Client: My target is a DUF3168 domain-containing protein from Alphaproteobacteria: MSGASLQSALRAGLFACLAQDGTLTGLLGGTHLYDTPPRGQDAPHLVLQTAETRPLLADPQDGFIHDLMLSVFTRGASRDLAVHVAHRAAETLMHGPVTVAGHRLVNLTITSVSSRRLRDARGYQAAFNLRAVTEPSG

My starting design is a 94-residue minibinder: DELRRMFEALRRNPALARRFIAMAQRIGERILRESSDYEERLKAREILTGAKAFQQSLERGKLGNTAYVILRDVTKDPEVRRELAAEVRRAAAS

Where do they meet?

Consultant: Binder helix 3 lies against target H87 and M94, on a helix, and the strand residues from R104 to I110. Binder helix 4 reaches target L56, L57, D62, I65, V106, N107, R131, V133 and E135. All structures and outcomes here are computed predictions, with no measurements behind them.

Client: The first variant has binder swaps S36->D and Y38->L. S36 has no steady target contact, and Y38 rests on target H87. Where does it stand against the start?

Consultant: Behind it in predicted binding, so the start remains the working design. L38 still meets target H87, but an aromatic ring may suit that histidine better. The loop swap could also contribute.

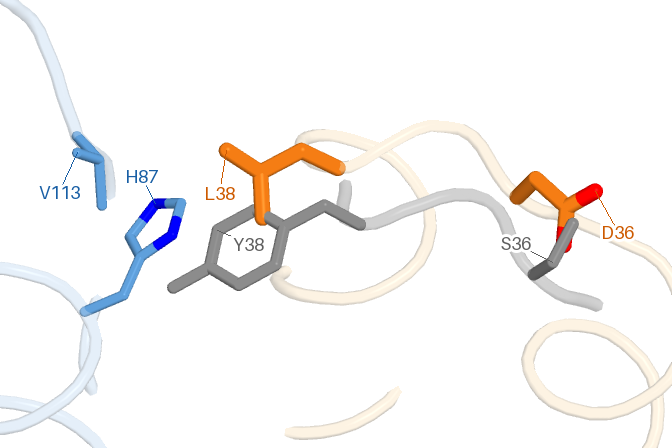
Y38->L and S36->D with target H87 and V113; old side chains are gray, new ones orange and target residues blue. Here and below, any dashes link polar atoms that lie close in one sampled model; the text counts only contacts that most of the models share.

Client: Binder R45 leans on target M94, and I70 on target V106 and N107. Is binding preserved, improved or reduced after R45->G and I70->A?

Consultant: Greatly reduced in the prediction, with no reliable placement of the binder. Trimming side chains from both contact helices probably removes too much packing.

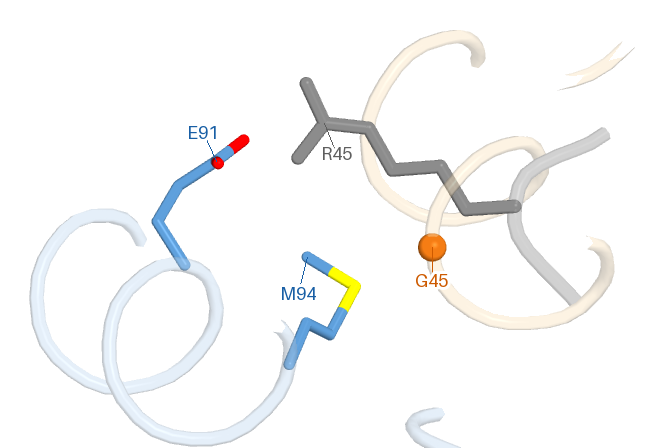
R45->G with target E91 and M94.

Client: Binder T49 only grazes target N107, L108 and T109. True or false: T49->Q would favor binding.

Consultant: True, as modelled, and it enters the working design. Q49 hydrogen-bonds to target N107 and lies against T109. The longer amide side chain seems to span a gap that threonine cannot.

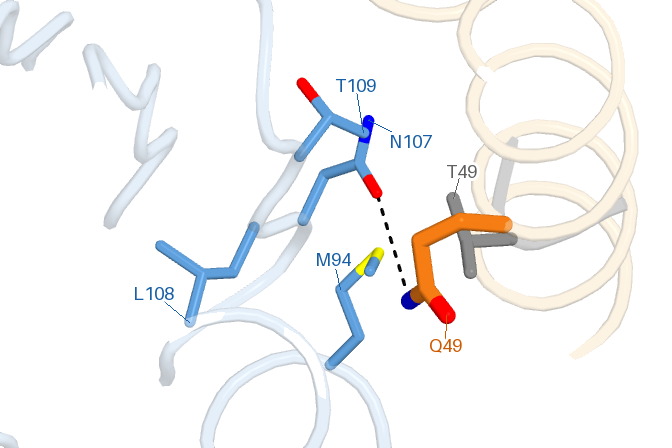
T49->Q with target M94, N107, L108 and T109.

Client: Binder N65 touches target L57 and hydrogen-bonds to D62, while I70 touches target N107. How does a variant with N65->S and I70->V compare?

Consultant: Its predicted affinity beats the working design's, so both swaps stay. S65 now sits against target L56, and V70 still meets N107. Smaller side chains may let helix 4 settle better, though neither swap can take sole credit.

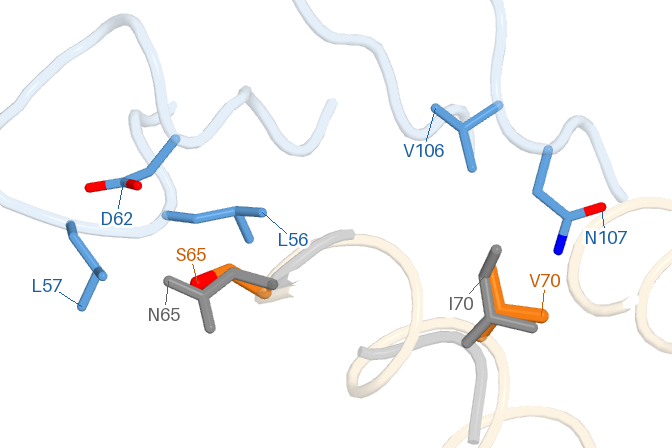
N65->S and I70->V with target L56, L57, D62 and N107.

Client: Binder T66 nestles among target L56, V106 and V133 and hydrogen-bonds to E135; V70 touches target N107. Assume T66->H and V70->I. Is binding predicted to drop?

Consultant: Yes, steeply, and no trustworthy bound arrangement emerges. The histidine ring may be too bulky for threonine's niche, although position 70 changes too.

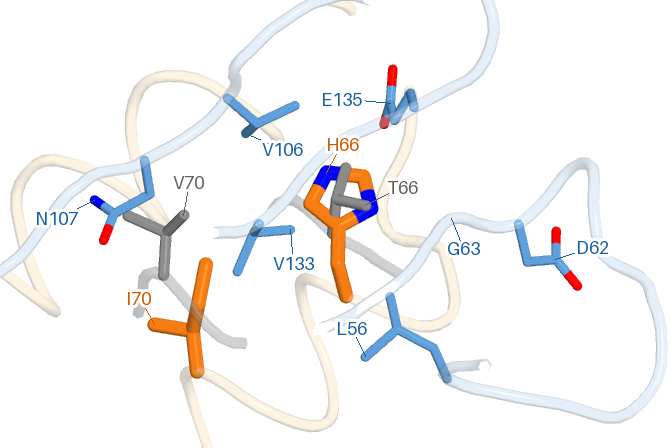
T66->H and V70->I with target L56, V106, N107, V133 and E135.

Client: Binder M23, in helix 2, has no lasting target contact, and E46 rests on target T109. Tell me whether M23->I with E46->N affects binding.

Consultant: It seems to: predicted binding improves, and both are kept. N46 holds on to target T109 and adds a hydrogen bond to the I110 backbone, while binder Q49 leaves T109. Pairing an amide with the strand's backbone plausibly helps, but I23, still off the interface, could act through the fold.

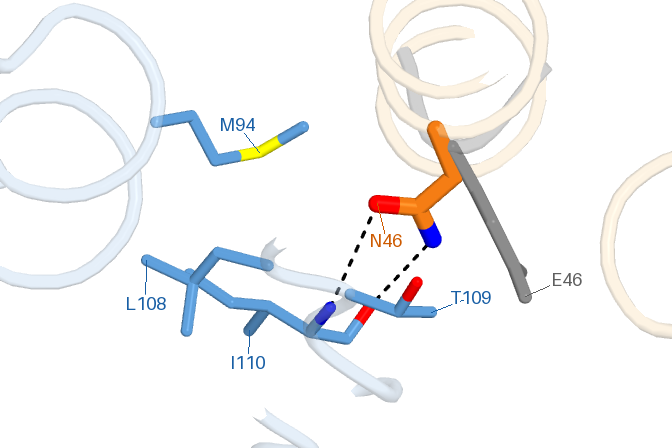
E46->N with target M94, L108, T109 and I110.

Client: Binder R60 lies against the like-charged target R104, V69 contacts target L56 and I65, and D73 brushes target T109 and R131. Where does a variant with R60->Y, V69->I and D73->E stand?

Consultant: Behind the working design, by prediction. E73 forms a salt bridge with target R131, but Y60 makes no steady contact and I69 keeps only target L56. The lost packing may outweigh the better charge pairing.

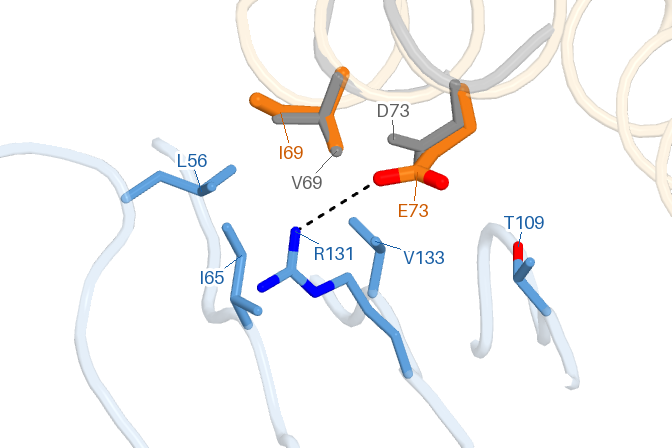
V69->I and D73->E with target L56, I65, T109 and R131.

Client: Binder T66 has its niche by target L56, V106 and V133, and its bond to E135. Does T66->K alone preserve, improve or reduce binding?

Consultant: It sharply reduces computed binding, leaving the binder's position uncertain. Lysine might seem a natural partner for target E135, but it is probably too long for this partly hydrophobic spot.

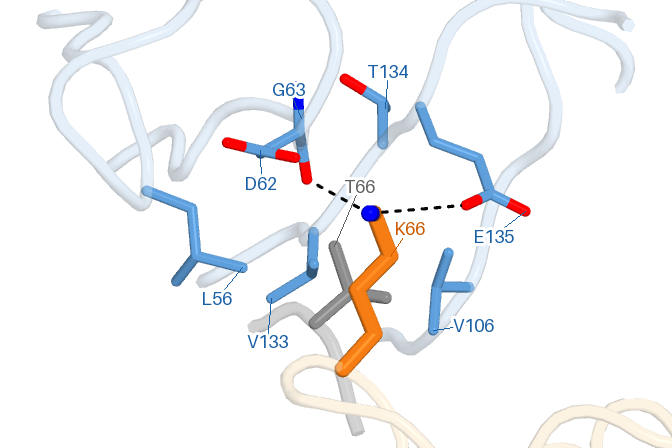
T66->K with target L56, D62, V106, V133 and E135.

Client: Binder R45 now forms a salt bridge with target E91 and touches M94; binder A44 and Q56 have no stable contacts. True or false: A44->G, R45->K and Q56->D together would favor binding.

Consultant: True, in the prediction, and all three join the working design. K45 keeps both of arginine's interactions, binder E39 reaches target V113, and Q49 hydrogen-bonds to the target backbone at M94 and L108. Helix 3 may be seating better, though which swap is responsible is unclear.

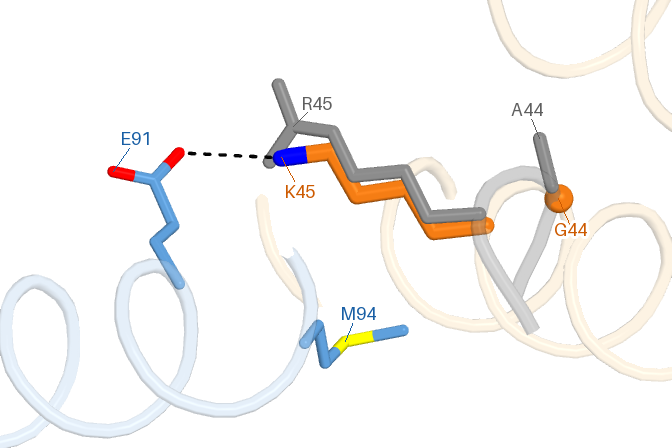
R45->K and A44->G with target E91 and M94.

Client: Binder K45 pairs with target E91 and leans on M94, while R60 adjoins target R104. How does a variant with K45->E and R60->N compare?

Consultant: It falls far short in predicted affinity. E45 still touches target M94 but loses the salt bridge, and N60 has no steady partner. Binder E39 also loses target V113, and Q49 its bond to L108. An acid near target E91 is a likely cost, alongside the lost packing at position 60.

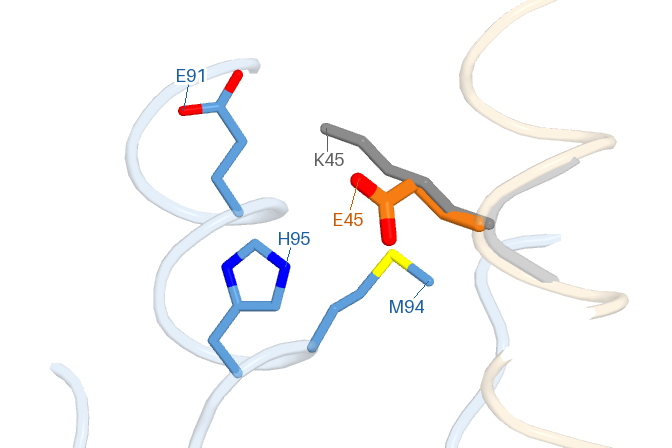
K45->E with target E91, M94 and H95.

Client: Binder N46 bonds to the target backbone at I110, and Q49 at M94 and L108. With N46->M and Q49->T, is binding expected to drop?

Consultant: Yes, it is predicted to drop a long way. M46 lies against target M94, T109 and I110, while T49 hardly reaches the surface. Those backbone hydrogen bonds vanish, and hydrophobic contact apparently cannot replace them.

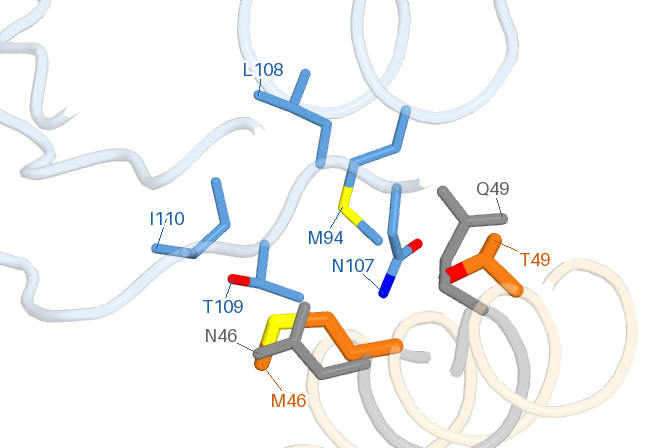
N46->M and Q49->T with target M94, L108, T109 and I110.

Client: Binder T66 still hydrogen-bonds to target E135 beside L56, V106 and V133. Tell me whether T66->E affects binding.

Consultant: It seems to: modelled binding weakens. E66 keeps only the packing against target V106 and puts its negative charge near E135, which probably repels it. Binder Q49 also loses its backbone bonds.

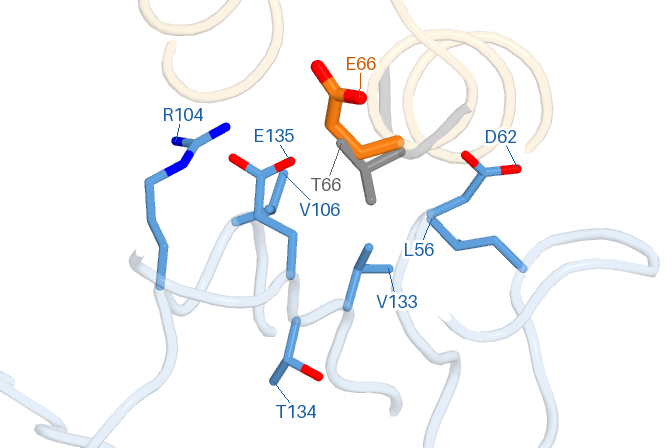
T66->E with target L56, V106, V133 and E135.

Client: Binder V70 sits against target N107. Where does V70->T stand relative to the working design?

Consultant: Behind it, as computed. T70 only skims target V106 and N107. Threonine has nearly valine's shape with a hydroxyl replacing a methyl, so the position appears to prefer nonpolar packing.

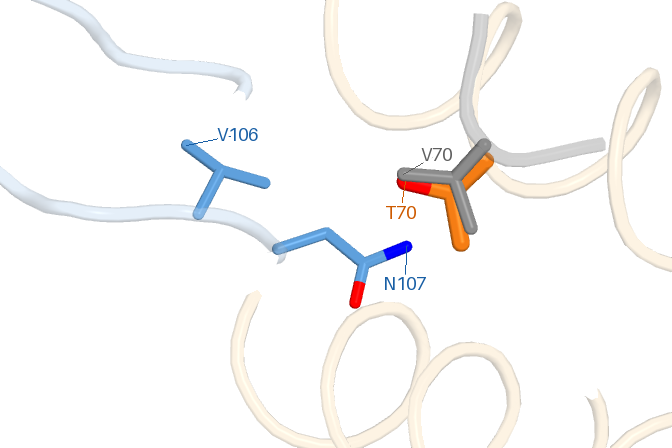
V70->T with target V106 and N107.

Client: Binder K45, N46 and T66 make polar links to target E91, the I110 backbone and E135, respectively. Is binding preserved, improved or reduced after K45->I, N46->M and T66->I?

Consultant: Heavily reduced, by prediction. I45 still touches target E91 and M94, and I66 occupies threonine's niche, but M46 scarcely meets target L108 and T109. The polar links are gone, suggesting that packing alone is not enough, though the cost cannot be divided among the swaps.

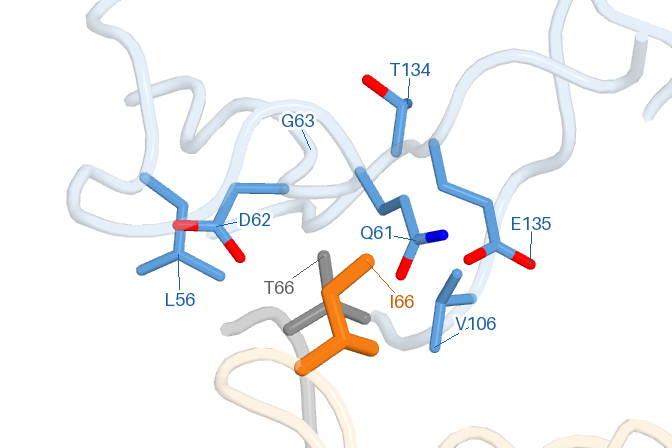
T66->I with target L56, V106 and E135.

Client: Binder A53 contacts target V106 and N107, and V70 contacts N107. True or false: A53->G with V70->I would favor binding.

Consultant: False; predicted binding is about the same, and the working design stays. G53 only brushes target V106, while I70 keeps N107. Both positions seem to tolerate these small changes, unless their effects cancel. That also points to histidine as the main problem in the earlier T66->H and V70->I variant.

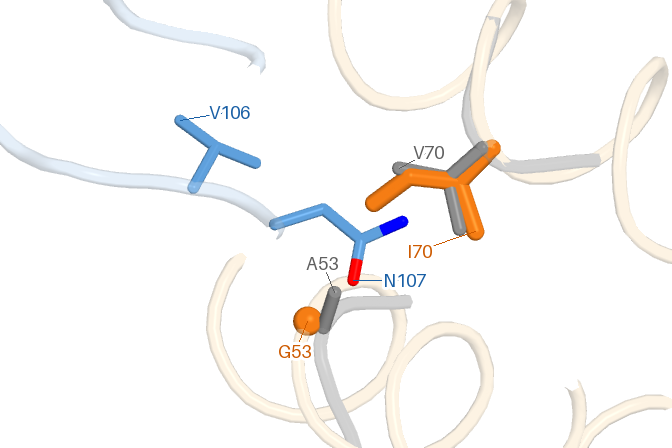
V70->I and A53->G with target V106 and N107.

Client: Binder N46 touches target T109 and bonds to the I110 backbone, and T66 bonds to target E135. How does a variant with N46->H and T66->H compare?

Consultant: It falls far below the working design in predicted affinity, with no dependable docking arrangement. Crowding at position 66 would again fit, though H46 may add to the damage.

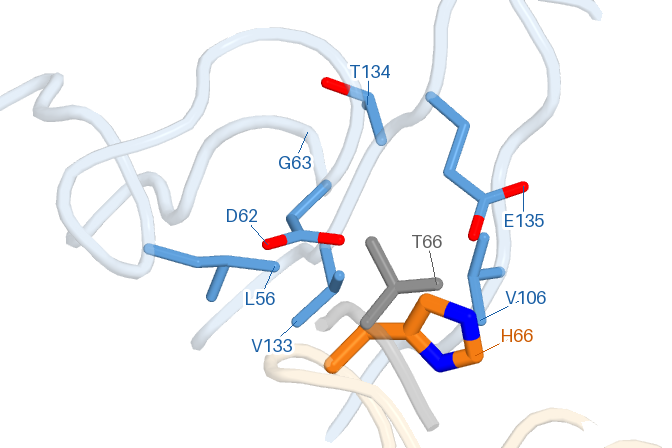
T66->H with target L56, V106, V133 and E135.

Client: Which design comes out best overall?

Consultant: The one carrying M23->I, A44->G, R45->K, E46->N, T49->Q, Q56->D, N65->S and I70->V. It is predicted to bind far better than the start, with a confidently modelled interface: DELRRMFEALRRNPALARRFIAIAQRIGERILRESSDYEERLKGKNILQGAKAFQDSLERGKLGSTAYVVLRDVTKDPEVRRELAAEVRRAAAS

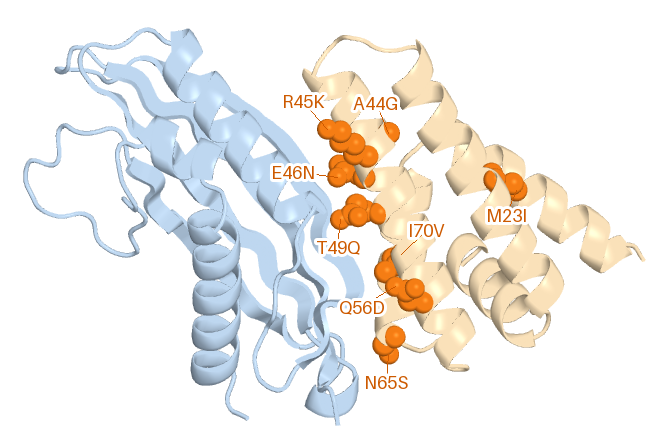
The final complex, with the target pale blue, the binder pale orange and side chains that differ from the start as orange spheres.

Client: What does this target want from a binder?

Consultant: The predictions favor well-placed polar links surrounded by packing. On binder helix 3, that means amides that reach the target backbone: asparagine at 46 for I110, and glutamine at 49 for M94 and L108. They also favor a positive side chain at 45, pairing with target E91 while lying on M94. Around these, binder Y38 covers target H87, L42 meets target M94 and I110, and R60 rests on target R104 despite their like charges.

On helix 4, they favor threonine at 66, compact enough for target L56, V106 and V133 yet able to hydrogen-bond to E135. Position 70 suits a nonpolar residue such as valine. Binder V69 covers target L56 and I65, and D73 pairs with target R131.

They argue against bulky or charged residues at 66, threonine at 70, an acid at 45, and trading the polar links for hydrophobic contact. The evidence is clearest at 49, 66 and 70, where single swaps isolate the effect; the other preferences are inferred from combined swaps or contacts alone.